Substitutions in a minibinder against a Pichia CoA-binding domain-containing protein

The target is a CoA-binding domain-containing protein from Pichia.

Target sequence: MFFAPGRKYAVLGASTNRGKFGNKILRWYINHKLPVKPINPSAEEVEGVKAYPTLNKYIEDLSISDEPIGVSVVTPPQVSFEMFKEVLEKRNADKIASIWFQPGSFDSKVVKYVIEKLGVSKDSVISNNDCILVSGEGKLRDEI

Starting binder sequence: QNFYEEFENLSEEEKEKILQKHKEKYKKNGELSSMEEFQLYMILEKRYGKPPNKEEIIKLLLKQ

Predicted starting complex, target first:
Amino acid sequence: MFFAPGRKYAVLGASTNRGKFGNKILRWYINHKLPVKPINPSAEEVEGVKAYPTLNKYIEDLSISDEPIGVSVVTPPQVSFEMFKEVLEKRNADKIASIWFQPGSFDSKVVKYVIEKLGVSKDSVISNNDCILVSGEGKLRDEI
Amino acid sequence: QNFYEEFENLSEEEKEKILQKHKEKYKKNGELSSMEEFQLYMILEKRYGKPPNKEEIIKLLLKQ
Repeated sequence: MFFAPGRKYAVLGASTNRGKFGNKILRWYINHKLPVKPINPSAEEVEGVKAYPTLNKYIEDLSISDEPIGVSVVTPPQVSFEMFKEVLEKRNADKIASIWFQPGSFDSKVVKYVIEKLGVSKDSVISNNDCILVSGEGKLRDEI
Repeated sequence: QNFYEEFENLSEEEKEKILQKHKEKYKKNGELSSMEEFQLYMILEKRYGKPPNKEEIIKLLLKQ
């Protein structure tokens, strides 16, 4: 399951441009009152929320009592692969509970990597071209 | 070559052809794939002026 009670979230590929999907998805989380952080290589904040340049930087800021996070991925497959490789290299794999790949953000290589190397349960990885903007409310209701 | 940029760069005429293709599929089969729903979301959000949910996508599609 992608959602869980008390889970915090990240948007990998969040954008300051409100016309881009990375921004719309961040705003979706905000509007549904889900705790979320934008991951963006250069922005200090997005939509009034503190941004982090990498997933590892966000993970390092989590308290010891925080549960593993859910990640919405908007970046191209090569970019998301390198980000998850960095997570593994820093020994932060156990901090990722679930991954939602938006349409266009995945290929077989990155999906295999997050399941086989990063160790995210197959049942917690969405890579079927579901978009959170379309299906997120229904999935949130079903899983929380 | 971002998927979203390629779709956003389509002309309104090309988007209308996609919309009508999906409308005809829905009328015939009673369902759409996740990718088809996502494409309709992108078109209809701009036409409707606010983000539609899944049920609204179908209602708006049938009015087109």

None of these binders has been made or assayed; all structures and binding effects are predictions.

Design 1 makes the substitution M35I in helix 3 of the binder, where methionine rests against target N129. Under M35I, predicted affinity moves sharply downward, and the starting sequence is kept. The variant cannot be placed reliably on the target. A shorter, β-branched side chain may fit poorly where flexible methionine lies.

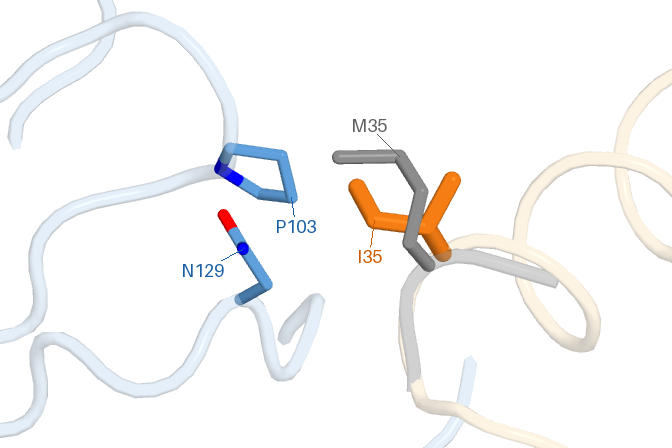
M35I is shown near target P103 and N129, with the old side chain gray, the new one orange and target residues blue. Each close-up shows one of several predicted models, with close polar atoms joined by dashes; a bond that most other predictions lack is treated as absent in the text.

Design 2 introduces P52K at a loop proline that grazes target L133. For this variant, predicted affinity relative to the starting binder rises, and it becomes the best design so far. K52 forms a salt bridge with target E137, and binder N53 gains a hydrogen bond to the same glutamate. Charge pairing and a more flexible loop may both contribute.

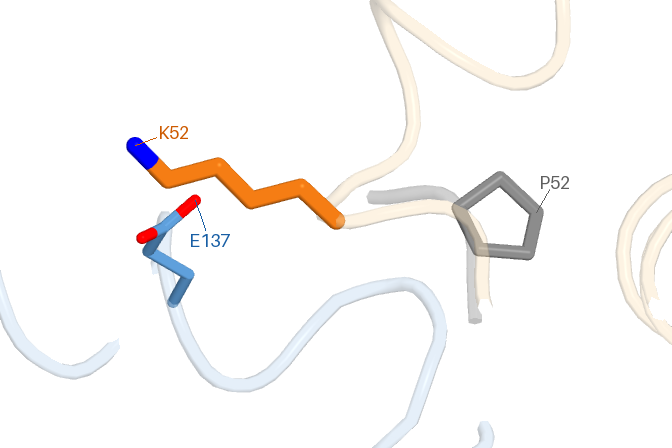
P52K is shown beside target E137, with the old binder superimposed on the new pose.

Design 3 carries F3L in helix 1, where phenylalanine lightly touches target P103 and G104. The variant is expected to bind about as well as the best design so far and is not retained. L3 sits more firmly against both residues, apparently without net benefit.

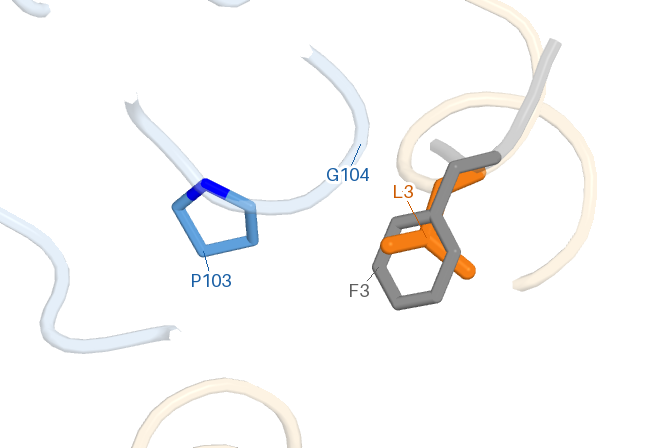
F3L is shown with target P103 and G104.

Design 4 combines Y4S, M35Y, P51Y and K52Y. In helix 1, Y4 contacts target F21 and hydrogen-bonds to the target backbone at P103; M35 meets target N129, loop residue P51 skims target L133, and K52 pairs with target E137. Set against the best design so far, this is a much weaker binder in prediction. Y51 gains hydrogen bonds to target W28 and the L133 backbone, but the Y4 hydrogen bond and K52 salt bridge disappear. These losses, or the removal of M35, may outweigh the gains.

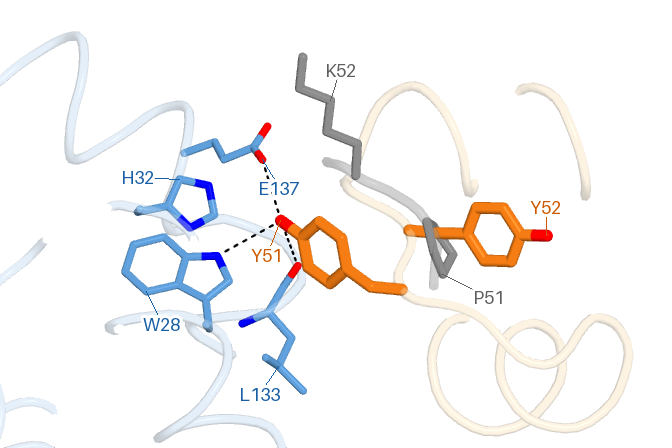
P51Y and K52Y are shown with target W28, H32, L133 and E137.

Design 5 replaces the methionine against target N129 through M35N. Under this substitution, computed affinity moves steeply downward. N35 hydrogen-bonds to target N129, while binder N53 loses its bond to target E137. As with isoleucine, the shorter side chain may fail to reproduce methionine's fit, even with an added polar bond.

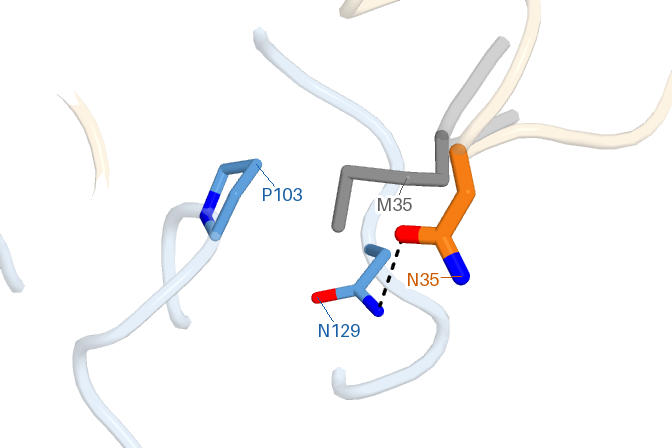
M35N is shown with target P103 and N129.

Design 6 pairs the loop substitutions S33T and K52F. S33 has no persistent target contact, whereas K52 holds the salt bridge to target E137. Predicted affinity relative to the best design so far rises, and both are carried forward. T33 gains no partner, and F52 only brushes target L133 and V134, so the contacts do not explain the improvement.

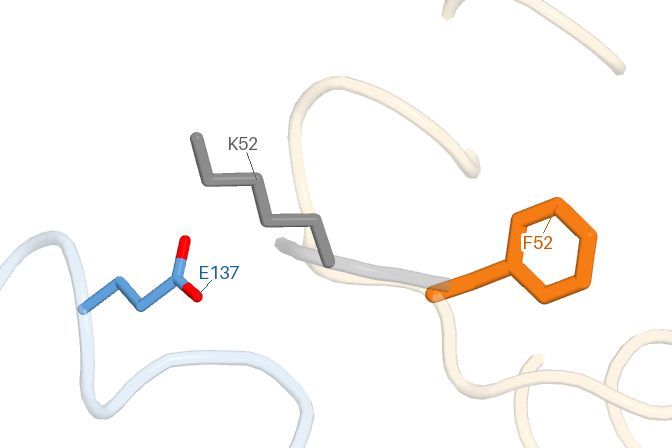
K52F is shown with target E137.

Design 7 combines S34T, M35I and F38Q in helix 3 with I57V in helix 4. S34 hydrogen-bonds to target D130, M35 meets target N129, F38 nestles among target F21, P103 and C131, and I57 touches target V134. The variant is expected to bind far less avidly than the best design so far. No reliable bound arrangement emerges. Polar glutamine probably suits the nonpolar patch poorly, although M35I, already damaging alone, could suffice.

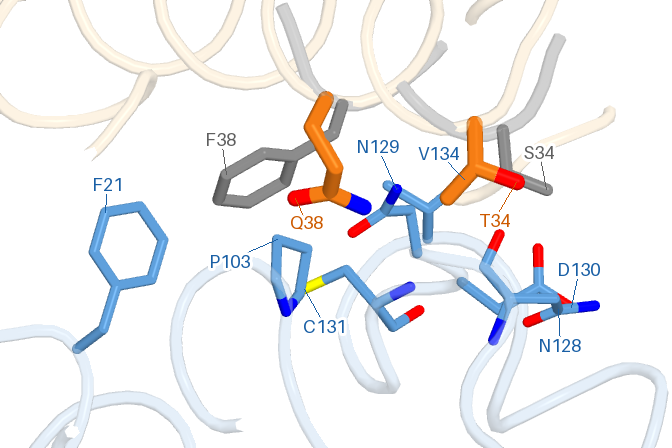
S34T and F38Q are overlaid on the earlier pose, near target F21, P103, N129, D130 and C131.

Design 8 carries Y4E and F38M. Both original rings contact target F21; Y4 also bonds to the backbone of target P103, and F38 meets target P103 and C131. Set against the best design so far, the variant is a weaker predicted binder. M38 keeps the same partners, but E4 lacks the hydrogen bond, and binder Y41 loses contact with target F21. Aromatic rings may cover this surface better than flexible chains.

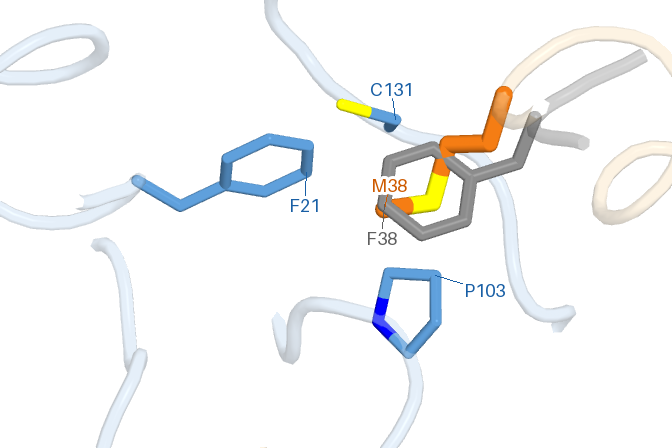
F38M is shown with target F21, P103 and C131.

Design 9 introduces E37R, Y41R and E45F in helix 3, together with I57T. E37 lies near the like-charged target D130, Y41 covers target F21, L133 and V134, E45 forms a salt bridge with target K24, and I57 meets target V134. Under these substitutions, modelled affinity moves far downward. The complex is too uncertain to assign contacts. Placing charge on a hydrophobic patch and removing a salt bridge are plausible causes.

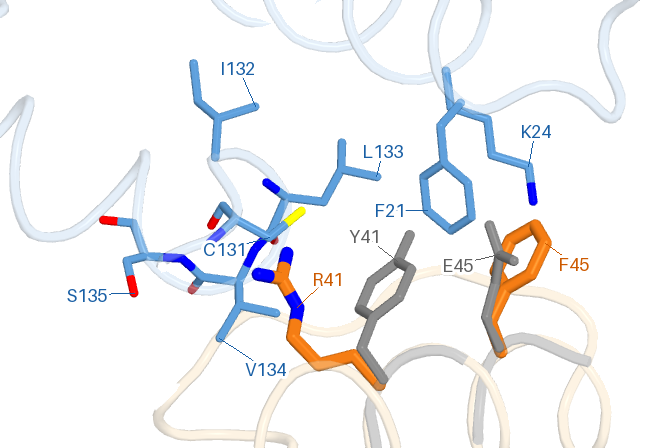
Y41R and E45F are overlaid on the earlier pose, near target F21, K24, L133 and V134.

Design 10 applies S34G to the serine that contacts target N129 and hydrogen-bonds to target D130. For this variant, predicted affinity relative to the best design so far rises, and glycine is retained. G34 only skims target N128, N129 and D130, while binder E37 now reaches target V134. Removing the side chain may let helix 3 settle more favorably, offsetting the lost bond.

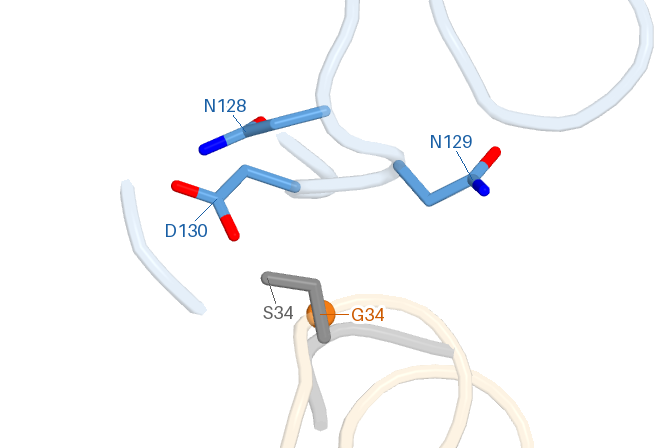
S34G is shown with target N128, N129 and D130.

Design 11 pairs Y41F with F52K. Y41 lies against target F21, L133 and V134, and F52 grazes the latter two. The variant is expected to bind much less avidly than the best design so far. F41 keeps tyrosine's partners, but K52 approaches target E137 without a salt bridge. Binder E37 and E45 lose their packing against target V134 and K24, respectively, which may reflect a less favorable seating of helix 3.

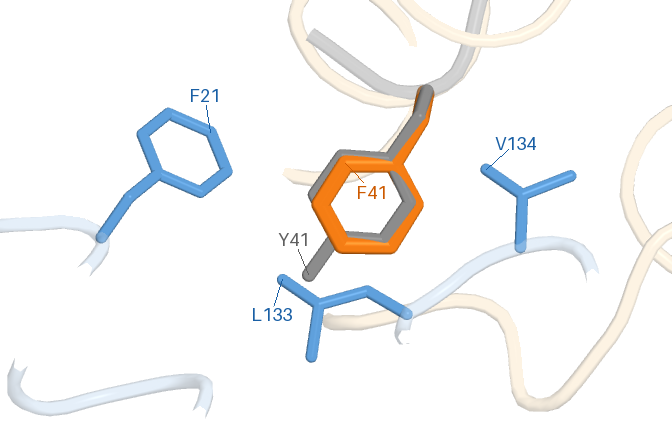
Y41F is shown with target F21, L133 and V134.

Design 12 combines the same Y41F and F52K with F3L and K50Q. F3 now rests on target P103 and G104, while loop residue K50 has no lasting contact. Set against the best design so far, the variant is a stronger predicted binder, and all four substitutions are kept. L3 and F41 preserve their predecessors' contacts, Q50 brushes target K24 and L133, and K52 lies against target E137, although binder Y4 loses its hydrogen bond. The contrast with design 11 implicates F3L, K50Q or both; removing a positive charge near target K24 may help.

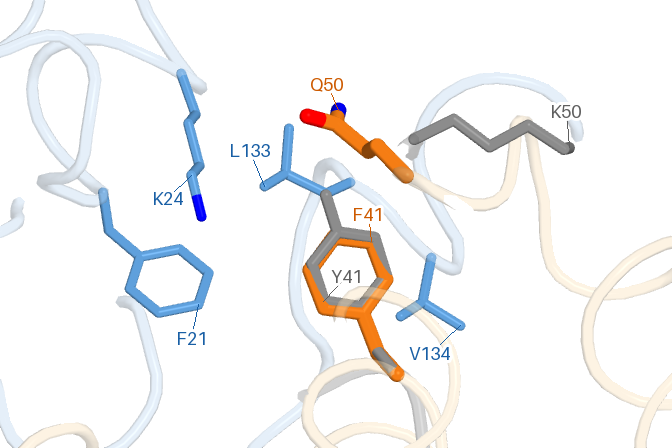
Y41F and K50Q are shown with target F21, K24, L133 and V134.

Design 13 carries Y4F, E37D, F41Y and I57T. Y4 and F41 contact target F21, F41 also covers target L133, and E37, F41 and I57 all touch target V134. Under these substitutions, computed affinity moves markedly downward. F4 and D37 keep their packing partners, but Y41 misses target F21 and T57 leaves target V134. Added polarity beside this hydrophobic patch may be costly, though no substitution is isolated.

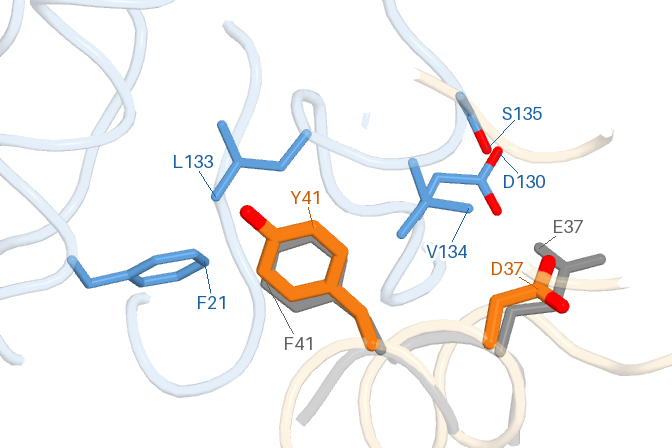
F41Y and E37D are shown with target F21, D130, L133, V134 and S135.

Design 14 combines L3E, M35F, F41Y and K52P. L3 contacts target P103 and G104, M35 meets target N129, F41 covers target F21, L133 and V134, and K52 touches target E137. Predicted affinity relative to the best design so far falls greatly. No dependable complex is obtained. Charge against a nonpolar surface, a bulky replacement for methionine and reversal of the favorable P52K could each contribute.

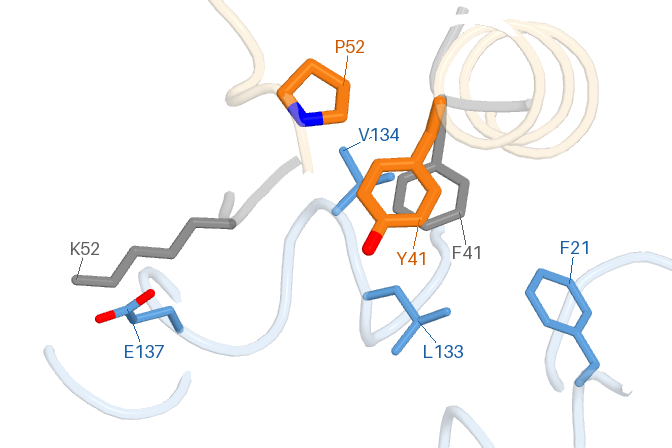
F41Y and K52P are shown with target F21, L133, V134 and E137.

Design 15 introduces Q1I, Y4I, Q50M and K54V. Terminal Q1 has no stable partner, Y4 contacts target F21, Q50 grazes target K24 and L133, and K54 in helix 4 meets target V134 through packing and a backbone-to-backbone hydrogen bond. The variant is expected to bind far less avidly than the best design so far. I4 and V54 preserve their predecessors' contacts and M50 settles against target K24, but binder L3 loses target P103. Losing the Y4 ring may disturb helix 1, although the contacts hardly explain so large a decline.

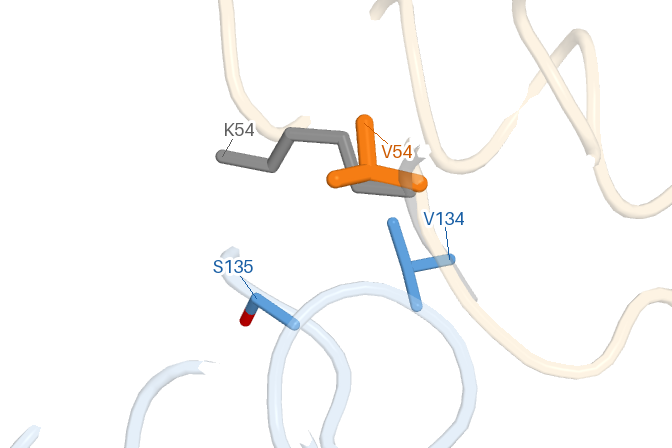
K54V is shown with target V134 and S135.

Design 16 combines E6Y, E37L, M42V and I57V. E6 in helix 1 has no consistent contact, M42 in helix 3 skims target F21, and E37 and I57 touch target V134, with E37 also near target D130. Set against the best design so far, the variant is a stronger predicted binder and is retained. L37 only grazes target V134, and Y6, V42 and V57 make no steady contacts. Binder Y4 gains target K24, while F41 loses target F21. Relief of repulsion from target D130 is plausible, but the four effects cannot be separated.

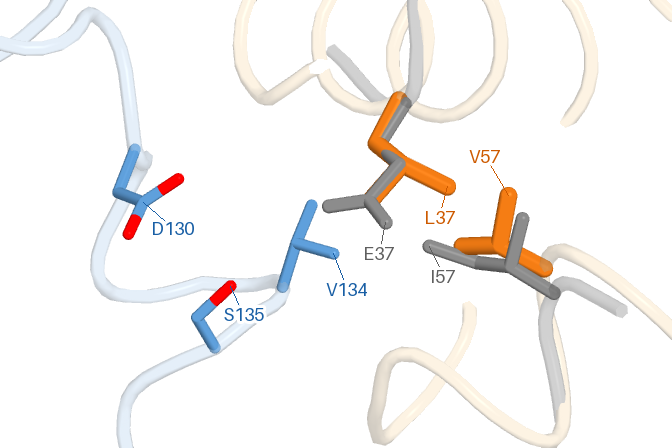
E37L and I57V are shown with target D130, V134 and S135.

Design 16 is the best overall, with a confidently modelled interface and far better predicted binding than the start. It carries F3L, E6Y, S33T, S34G, E37L, Y41F, M42V, K50Q, P52K and I57V.

Final binder sequence: QNLYEYFENLSEEEKEKILQKHKEKYKKNGELTGMELFQLFVILEKRYGQPKNKEEVIKLLLKQ

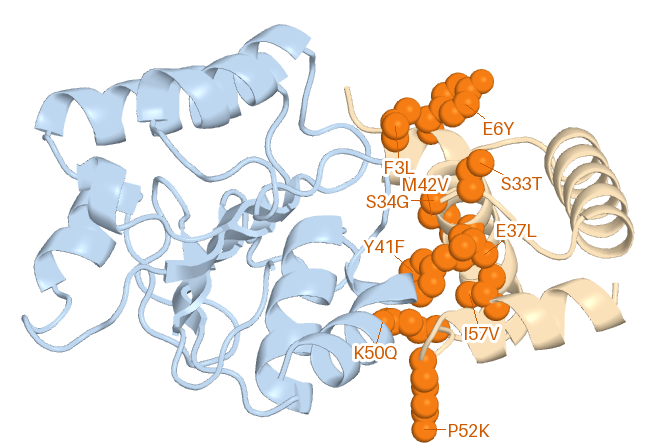
The final complex is shown with the target pale blue, the binder pale orange and side chains that differ from the start as orange spheres.

The predictions favor a binder that covers target F21, P103, C131, L133 and V134 with nonpolar surface: aromatic Y4, F38 and F41, with leucine or phenylalanine at position 3. Around these, binder E5 and E45 pair with target K20 and K24, N53 hydrogen-bonds to target E137, and the K54 backbone bonds to target V134. Single substitutions support methionine at binder position 35, glycine over serine at 34, and lysine over proline at 52, although the best choices at 41 and 52 appear to depend on the surrounding sequence.

The predictions argue most directly against replacing M35. From combined substitutions, and so less certainly, they also disfavor replacing Y4, placing charged or strongly polar side chains at binder positions 3, 38 or 41, and leaving an acidic residue beside target D130. An added hydrogen bond does not by itself ensure better predicted binding.